# A nanobody interface with a Geosporobacter WYL domain-containing protein

The site considered here, on a WYL domain-containing protein from Geosporobacter, poses a problem of mixed chemistry. Aliphatic side chains on its strands lie beside charged and polar groups, and a binder that displaces water from this surface must both fit its shape and compensate for the hydrogen bonds that are lost.

Target sequence: MISQVLNYSIDSGLPITIIYQGKNEITKRKIKVLSWQGETIRAYCCLRKECRVFHTNGILAAVIYDKKTDAGQNQRYH

Starting nanobody: QVQLVETGGGLVQPGGSLRLSCTASGFTFSSEDMTWYRQAPGKQRELVAVINSSGGRANYTDSVRGRFTISRDNTKNMVYLQMNSLKPEDTAVYYCNVVSKDSWGQGTQVTVSS

A model of the two together, with the target as the first chain:
Amino acid sequence: MISQVLNYSIDSGLPITIIYQGKNEITKRKIKVLSWQGETIRAYCCLRKECRVFHTNGILAAVIYDKKTDAGQNQRYH
Amino acid sequence: QVQLVETGGGLVQPGGSLRLSCTASGFTFSSEDMTWYRQAPGKQRELVAVINSSGGRANYTDSVRGRFTISRDNTKNMVYLQMNSLKPEDTAVYYCNVVSKDSWGQGTQVTVSS
């Protein structure tokens, strides 16, 4: 499930939403996955407008981006 | 139309417990991962717990791990947050949310104060 959504983002170039377990917190992030190497992904974080590395074992959920909920809204999650 | 209605908040003493409920409608609830967020005055909204669509896996931010339990009932379209050993820093408005969506209810106020 998570891997299918990650590969969807890689293949399509479209954003997805993840729930990510960081050091001390969990956050909801909108990302475009650029590549997947072993236990990490490189992805563009749409909110922070920068590329970041995420560890796959920290990805708690991944869903295809719901464009309806993004329309007209600039949300902060983390 | 996604609708989320949070209930169960209130005033409680430190060390006390509350159980929050969230009634969800307007989407296929059993297919969605669900979350609880909280927002304290003057702070950004923070995610505190997540539960997968079947209810078999849950994860927590460090500040609530071991004290809070997220659960769900897919027959009733409900998600819950059992909050034990409450501390003053848990004071916030609590919101449930759908991972795939960005829709919010009004939230429920939890106040932990002696």
């Amino acid at each position: 499930m998570i891997s299918q959504v990650l590969n969807y983002s890689i293949d399509s170039g479209l954003p997805i939403t993840i729930i990510y377990q960081g050091k001390n917190e969990i956050t909801k992030r909108k990302i475009k996955v650029l590549s997947w190497q072993g236990e990490t992904i490189r992805a563009y974080c749409c909110l922070r407008k920068e590329c970041r590395v995420f560890h796959t074992n920290g990805i708690l959920a991944a869903v295809i981006y719901d464009k309806k909920t993004d329309a007209g809204q600039n949300q902060r999650y983390h | 139309q996604v609708q989320l209605v949070e209930t169960g908040g209130g005033l409680v003493q430190p060390g006390g417990s509350l159980r929050l409920s969230c009634t969800a409608s307007g989407f296929t609830f059993s297919s969605e991962d669900m979350t609880w967020y909280r927002q304290a005055p003057g702070k950004q909204r923070e995610l505190v717990a997540v539960i997968n669509s079947s209810g078999g896996r849950a994860n927590y931010t460090d500040s609530v791990r071991g004290r809070f339990t997220i659960s769900r009932d897919n027959t009733k379209n409900m998600v819950y947050l059992q909050m034990n050993s409450l501390k003053p820093e848990d004071t916030a408005v609590y919101y449930c949310n759908v991972v795939s969506k960005d829709s919010w209810g009004q939230g429920t106020q939890v106040t932990v104060s002696s």

The structures are predictions, and all changes in binding are computed from them rather than measured. Numbering is sequential along each chain and follows no antibody scheme. Each trial makes one or more swaps in the parent, the best design so far, and is compared with it.

## CDR2 and CDR3 against the target's strands

Trial 1 makes the swap N97Y, and predicted affinity falls sharply. In the parent, CDR3 residue Asn97 hydrogen-bonds to target Lys28. The variant cannot be placed reliably on the target, so its contacts are unknown, but a bulky phenol may not fit where the short amide does. The starting design is kept.

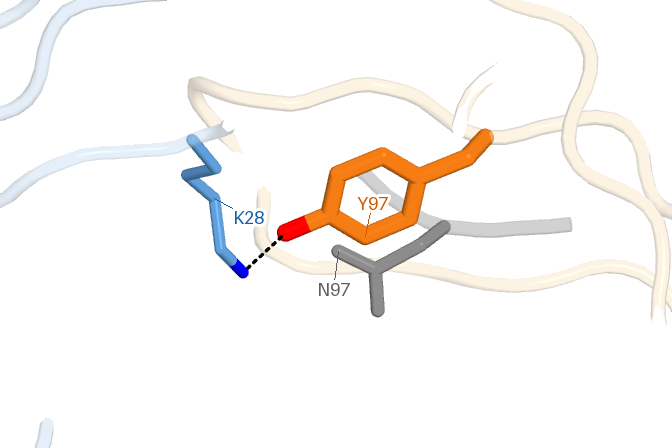
N97Y beside target Lys28, with the old side chain in gray, the new one in orange and the target in blue. The close-ups each come from a single predicted structure, whose polar contacts are dashed; a bond that most other predictions lack is treated as absent in the text.

In trial 2, V50E/S100R makes the modelled interaction much weaker. The parent's Val50 in CDR2 rests on target Ile19, and its Ser100 in CDR3 lies against target Val63. Both swaps bring charge to aliphatic surface, plausibly at a cost in desolvation, although no dependable complex emerges and their effects cannot be separated.

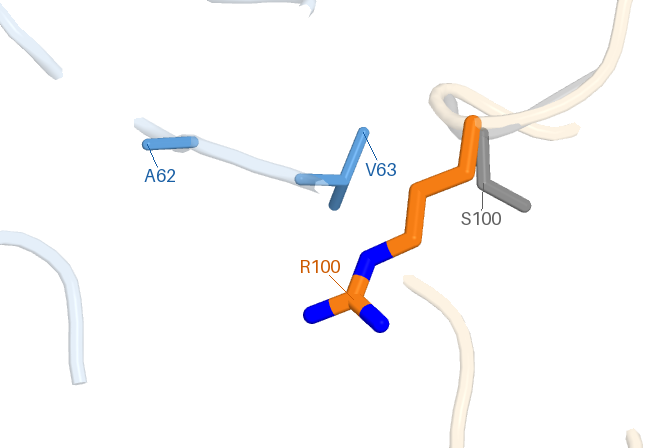
S100R near target Ala62 and Val63, with the variant superimposed on the parent's pose.

Trial 3, D33I/D102R/S103K, is predicted to destabilize the complex. The parent makes little use of these positions: Asp33 in CDR1 grazes target Ala61, Asp102 in CDR3 brushes target Thr69, Gln75 and Tyr77, and binder Ser103 has no consistent partner. The variant's placement is uncertain, and such light contacts do not explain the loss.

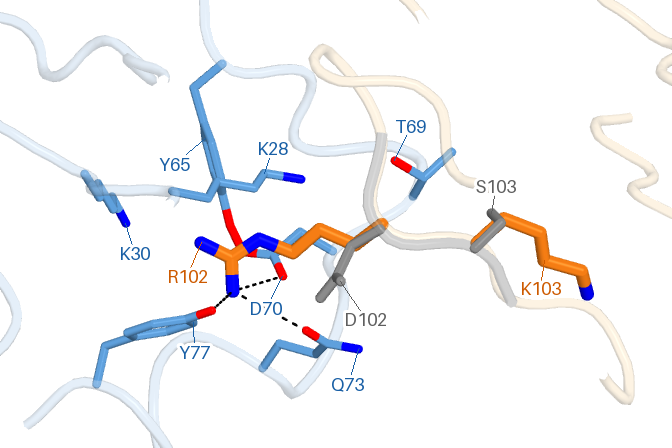
D102R/S103K with surrounding target residues, including Lys28, Lys30, Thr69 and Tyr77.

With N59F in trial 4, predicted affinity falls steeply. CDR2 residue Asn59 sits against target Leu60, a nonpolar partner that might seem to suit phenylalanine. Yet the variant has no well-defined binding mode, which suggests that the rigid ring is hard to accommodate in this particular parent.

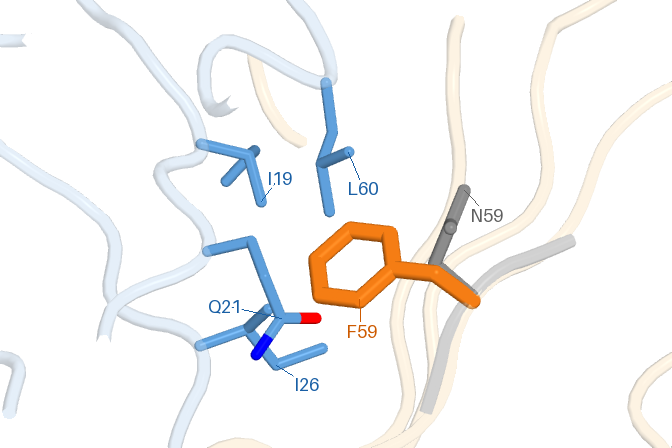
N59F overlaid on the parent's pose, among target Ile19, Gln21, Ile26 and Leu60.

Trial 5 introduces V99I/S100H/D102E in CDR3, and the modelled interaction gets stronger. Binder Ile99 keeps valine's contacts with target Ile19 and Val63 and its backbone hydrogen bond to target Lys28, while the larger side chain also reaches target Thr17. Binder His100 lies against target Tyr65, whereas serine met target Val63. Binder Glu102, one methylene longer than aspartate, forms a salt bridge with target Lys28.

The nanobody also shifts, giving up the hydrogen bonds from its Asn97 and Val98 to target Lys28 and loosening the contact of its Val50 with target Ile19. Fuller packing and the new ion pair may outweigh these losses, but no single swap can be credited. This variant becomes the parent.

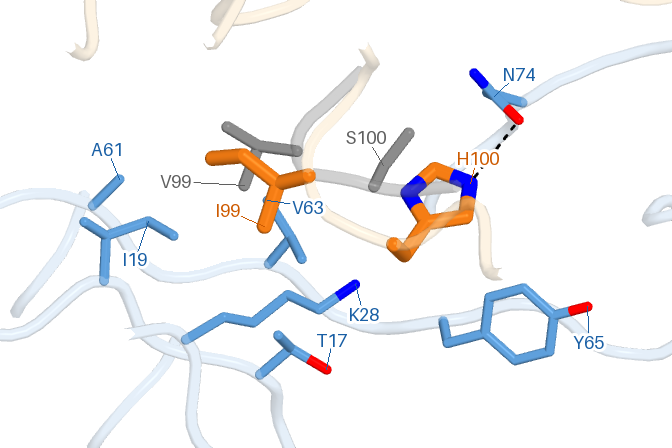
V99I/S100H near target Thr17, Ile19, Lys28, Val63 and Tyr65, with the old binder laid onto the new pose.

## CDR1 and the aliphatic patch

Trial 6, F27M/N59D/I99T, is predicted to destabilize the complex greatly. CDR1 residue Phe27 has no regular target contact, but binder Asn59 meets target Leu60, and binder Ile99 covers target Thr17, Ile19 and Val63. A carboxylate and a hydroxyl probably suit this largely nonpolar patch poorly, though there is no trustworthy structure to confirm it.

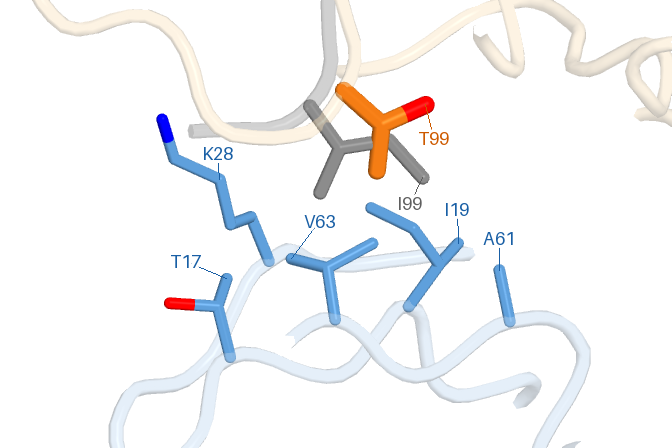
I99T superimposed on the parent's pose, facing target Thr17, Ile19, Lys28 and Val63.

Trial 7 combines D33G/V50P, and predicted affinity falls far below the parent's. Binder Asp33 only skims target Ala61, as binder Val50 does target Ile19, Ile26 and Leu60. The variant's orientation is unresolved. The cause could lie in the nanobody's own backbone, since glycine adds flexibility while proline restricts geometry and removes an amide hydrogen.

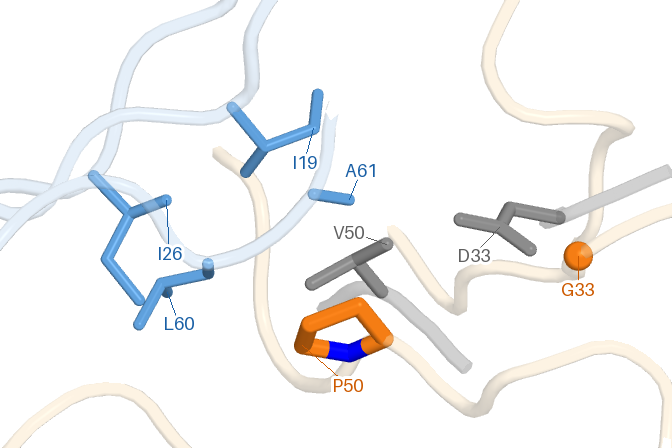
D33G/V50P opposite target Ile19, Ile26, Leu60 and Ala61.

After G26R/I99M in trial 8, the modelled interaction is weaker. CDR1 position 26 makes no lasting contact before or after. In a shifted pose, binder Met99 retains target Ile19, Val63 and the backbone bond to Lys28, loses target Thr17, and adds target Ile18, Ala61 and Ala62. Framework Leu47 also reaches target Thr27. The wider contact brings no net benefit, perhaps because flexible methionine costs more to immobilize than isoleucine, although the arginine may contribute.

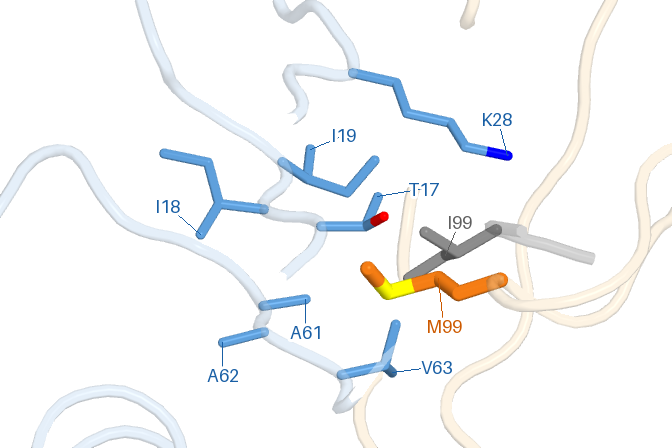
I99M among target Thr17, Ile18, Ile19, Lys28, Ala61, Ala62 and Val63.

Trial 9 tests F27Y/I99L, with a large fall in predicted affinity. Of the binder residues replaced, only Ile99 steadily engages the target, at Thr17, Ile19, Lys28 and Val63. Leucine is similarly hydrophobic but branches farther from the backbone, so shape may matter here. The variant cannot be positioned with confidence, however, and an effect of the CDR1 tyrosine is not excluded.

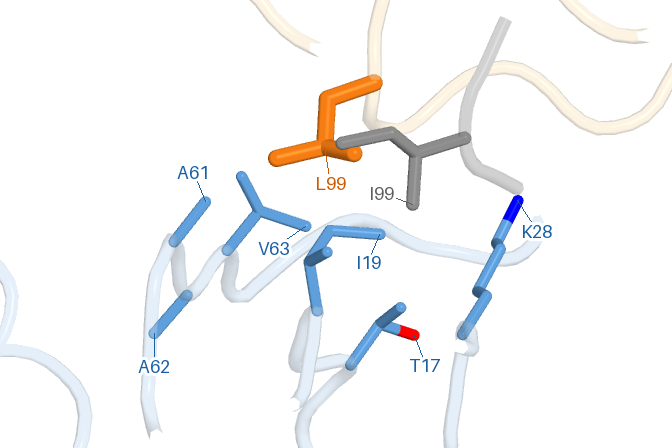
I99L with nearby target residues, including Thr17, Ile19, Lys28 and Val63.

In trial 10, E32M weakens the modelled interaction. CDR1 residue Glu32 has no stable partner in the parent, and methionine gains only a glancing contact with target Val63. Meanwhile the nanobody moves and its Ile99 loses target Thr17, which looks like a poor exchange. The design from trial 5 remains the parent.

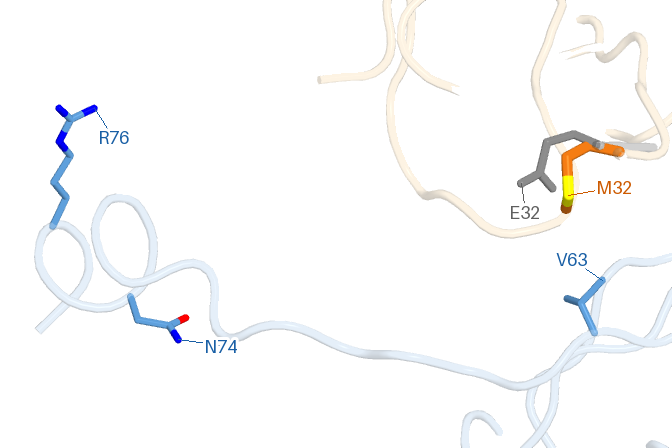
E32M near target Val63, Asn74 and Arg76.

Trial 11, D33W/N59L, is predicted to stabilize the complex. Where aspartate hardly reached target Ala61, binder Trp33 lies across target Ala61 and Val63. Binder Leu59 keeps asparagine's contact with target Leu60 and adds target Ile19. Both swaps replace polar groups with nonpolar surface, and better burial of the aliphatic patch is a likely explanation.

As the pose adjusts, binder Leu47 meets target Thr27 and binder Val50 regains target Ile19. Against this, framework Thr61 loses its hydrogen bond to the backbone of target Asn24, and binder Glu32 approaches the like charge of target Asp66. Both swaps are carried forward.

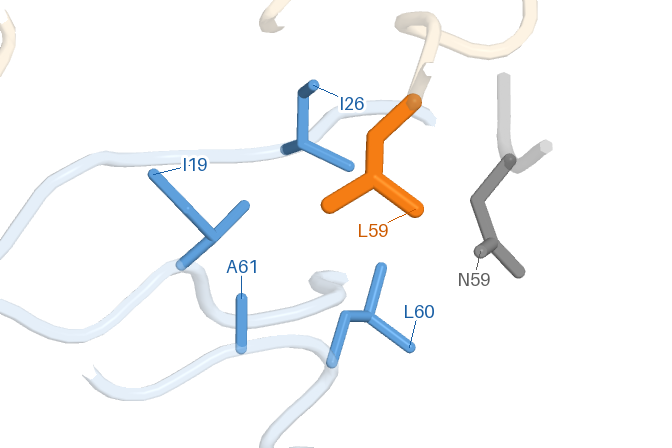
N59L beside target Ile19, Ile26, Leu60 and Ala61.

Trial 12 makes the reversion W33D, and the modelled interaction gets far weaker. Exchanging the indole that covers target Ala61 and Val63 for a small carboxylate leaves no clearly defined complex. This isolates binder Trp33 as important to the parent and indicates that binder Leu59 does not sustain the gain alone.

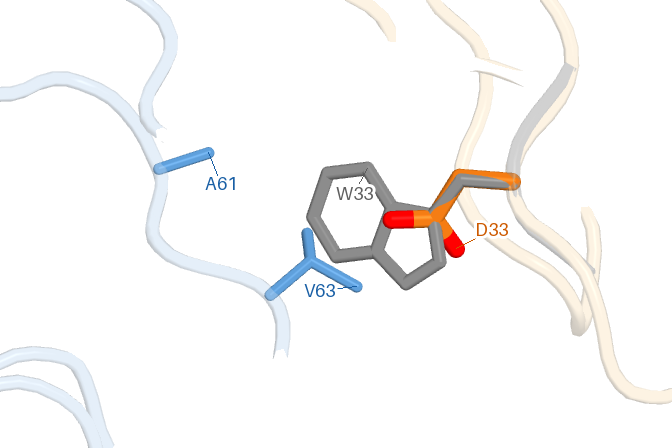
W33D laid onto the parent's pose at target Ala61 and Val63.

With L59F in trial 13, predicted affinity is essentially unchanged. Binder Phe59 keeps target Leu60 and trades target Ile19 for Ala61. Elsewhere, binder Ile99 gains packing against target Lys28, binder Lys101 leaves target Thr69, and binder Glu32 separates from target Asp66. Phenylalanine was costly here in trial 4, so its tolerance appears to depend on the surrounding interface. The parent retains leucine.

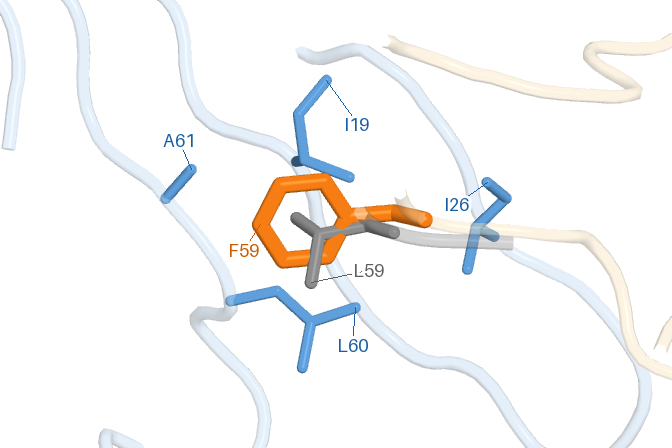
L59F among target Ile19, Ile26, Leu60 and Ala61.

## The target's Leu60 backbone and C-terminal segment

Trial 14, R57W/V98Y, is predicted to destabilize the complex severely. CDR2 residue Arg57 hydrogen-bonds to the backbone of target Leu60, while CDR3 residue Val98 lightly meets target Thr69. Losing that bond or crowding CDR3 with a ring could each be responsible, and the variant's geometry is too uncertain to decide.

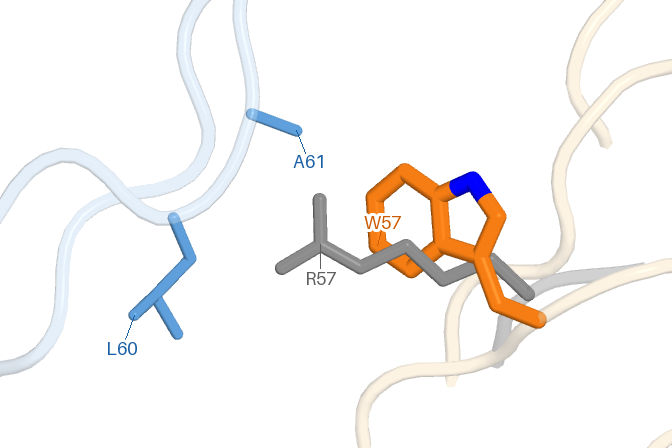
R57W overlaid on the parent's pose beside target Leu60 and Ala61.

Trial 15 makes the single swap K101W, and predicted affinity rises. In the parent, CDR3 residue Lys101 contacts target Thr69 and bonds through its backbone to target Lys28. Tryptophan gives up that bond, hydrogen-bonds to the backbone of target Thr69, and settles against target Thr69, Gly72, Gln73 and Arg76.

Framework Val2 now meets target Gly72, Gln75 and Arg76, and binder Glu32 is no longer close to target Asp66. The indole probably suits this largely helical stretch because it combines a hydrogen-bond donor with a broad face that can approach closely at a glycine. The variant becomes the parent.

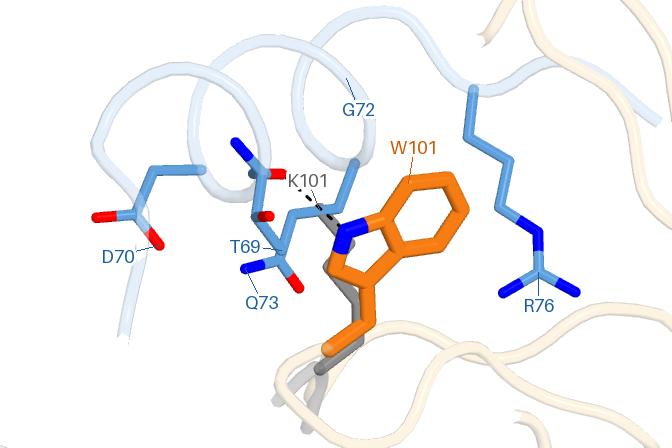
K101W with target Thr69, Asp70, Gly72, Gln73 and Arg76.

In trial 16, R57D/W101Q leaves the modelled interaction much weaker. Aspartate cannot replace arginine as a donor to the backbone of target Leu60, and glutamine lacks the flat surface that spans target Thr69, Gly72, Gln73 and Arg76. Either loss might account for the result, as no reliable arrangement is available to distinguish them.

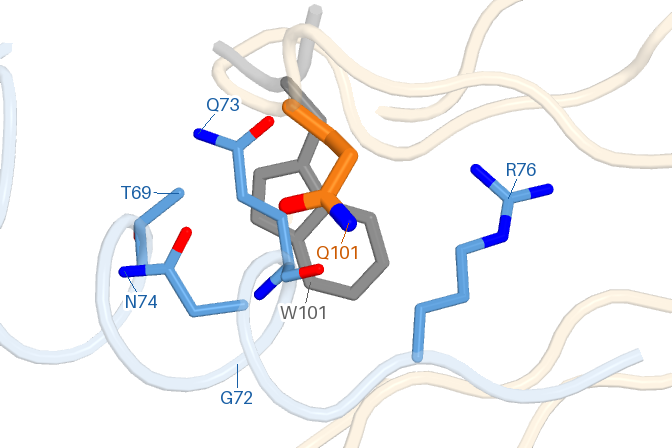
W101Q superimposed on the parent's pose, near target Thr69, Gly72, Gln73, Asn74 and Arg76.

## The CDRs around target Val63 and Ile19

Trial 17 applies W33D to the present parent, and predicted affinity falls sharply. As in trial 12, the ring covering target Ala61 and Val63 is removed and the binding mode becomes uncertain. The contacts made by binder Trp101 apparently cannot substitute for those of binder Trp33.

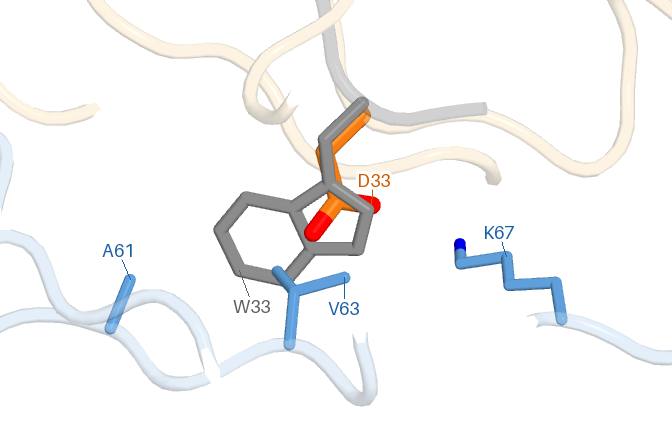
W33D near target Ala61, Val63 and Lys67.

Trial 18, R57L/H100W, is predicted to destabilize the complex. In this parent, binder His100 hydrogen-bonds to target Thr17 and the backbone of target Ile64 while nestling among target Val63, Tyr65 and Thr69. Tryptophan retains only target Tyr65. Binder Leu57 loses arginine's bond to target Leu60 and finds no replacement. The pose moves, bringing binder Ile99 against target Lys28 but detaching binder Val2 from target Gly72, Gln75 and Arg76. Added hydrophobicity seems not to repay the lost polar contacts.

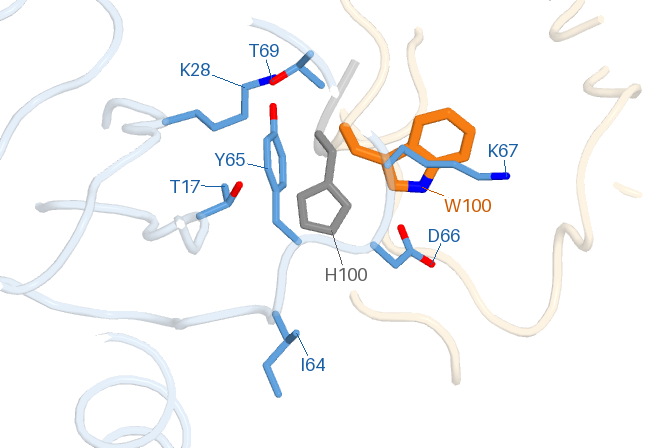
H100W with neighboring target residues, including Thr17, Ile64, Tyr65 and Thr69.

With L59K/N97F/I99L in trial 19, the modelled interaction gets far weaker. Lysine brings charge to the contact with target Ile19 and Leu60, phenylalanine cannot make the hydrogen bond that binder Asn97 now forms with target Arg76, and leucine changes the branching over target Thr17 and Ile19. Each is a plausible liability, but the variant has no dependable placement and the loss cannot be apportioned.

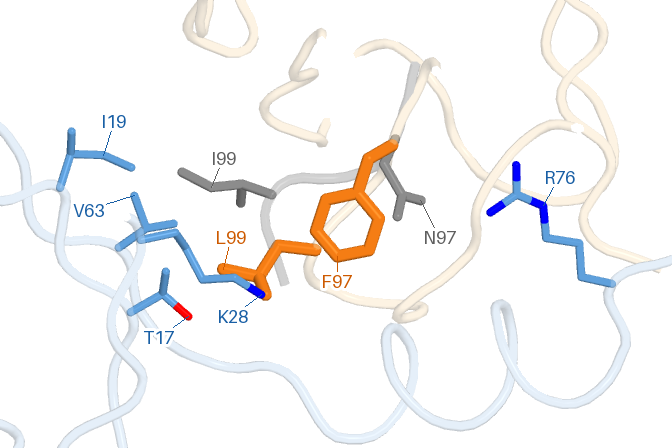
N97F/I99L laid onto the parent's pose, with target Thr17, Ile19, Lys28, Val63 and Arg76.

## The whole interface

The best design is that of trial 15, which carries D33W/N59L/V99I/S100H/K101W/D102E. Its predicted affinity is far above that of the starting nanobody, and its interface is modelled with confidence.

Final nanobody: QVQLVETGGGLVQPGGSLRLSCTASGFTFSSEWMTWYRQAPGKQRELVAVINSSGGRALYTDSVRGRFTISRDNTKNMVYLQMNSLKPEDTAVYYCNVIHWESWGQGTQVTVSS

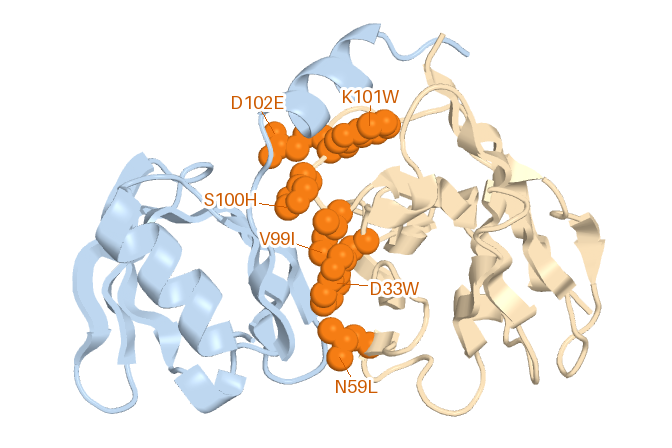
The final complex, with the target in pale blue, the binder in pale orange and the side chains that differ from the start as orange spheres.

The predictions favor a binder that covers the target's aliphatic strands and also engages its C-terminal segment. The clearest evidence, from single swaps, supports binder Trp33 over target Ala61 and Val63, and binder Trp101 along the stretch from target Thr69 to Arg76. The binder's nonpolar Leu47, Val50, Leu59 and Ile99 surround target Ile19. Binder position 59 accepts leucine or phenylalanine in the remodelled interface, while position 99 appears to prefer a nonpolar, β-branched side chain, although it was never changed alone.

Around this core, the favored design keeps specific polar partners: binder Arg57 for the backbone of target Leu60, a compact binder Asn97 for target Arg76, and binder His100 for target Thr17 and the Ile64 backbone. Binder Glu102 ends up bonding to target Gln73 through its backbone, so the value of its charge is unsettled.

The predictions disfavor aspartate in place of binder Trp33 and an aromatic ring at binder position 97. Less directly, the combined swaps argue against charge facing the aliphatic patch, proline at position 50, and trading the hydrogen bonds at positions 57 and 100 for hydrophobic bulk.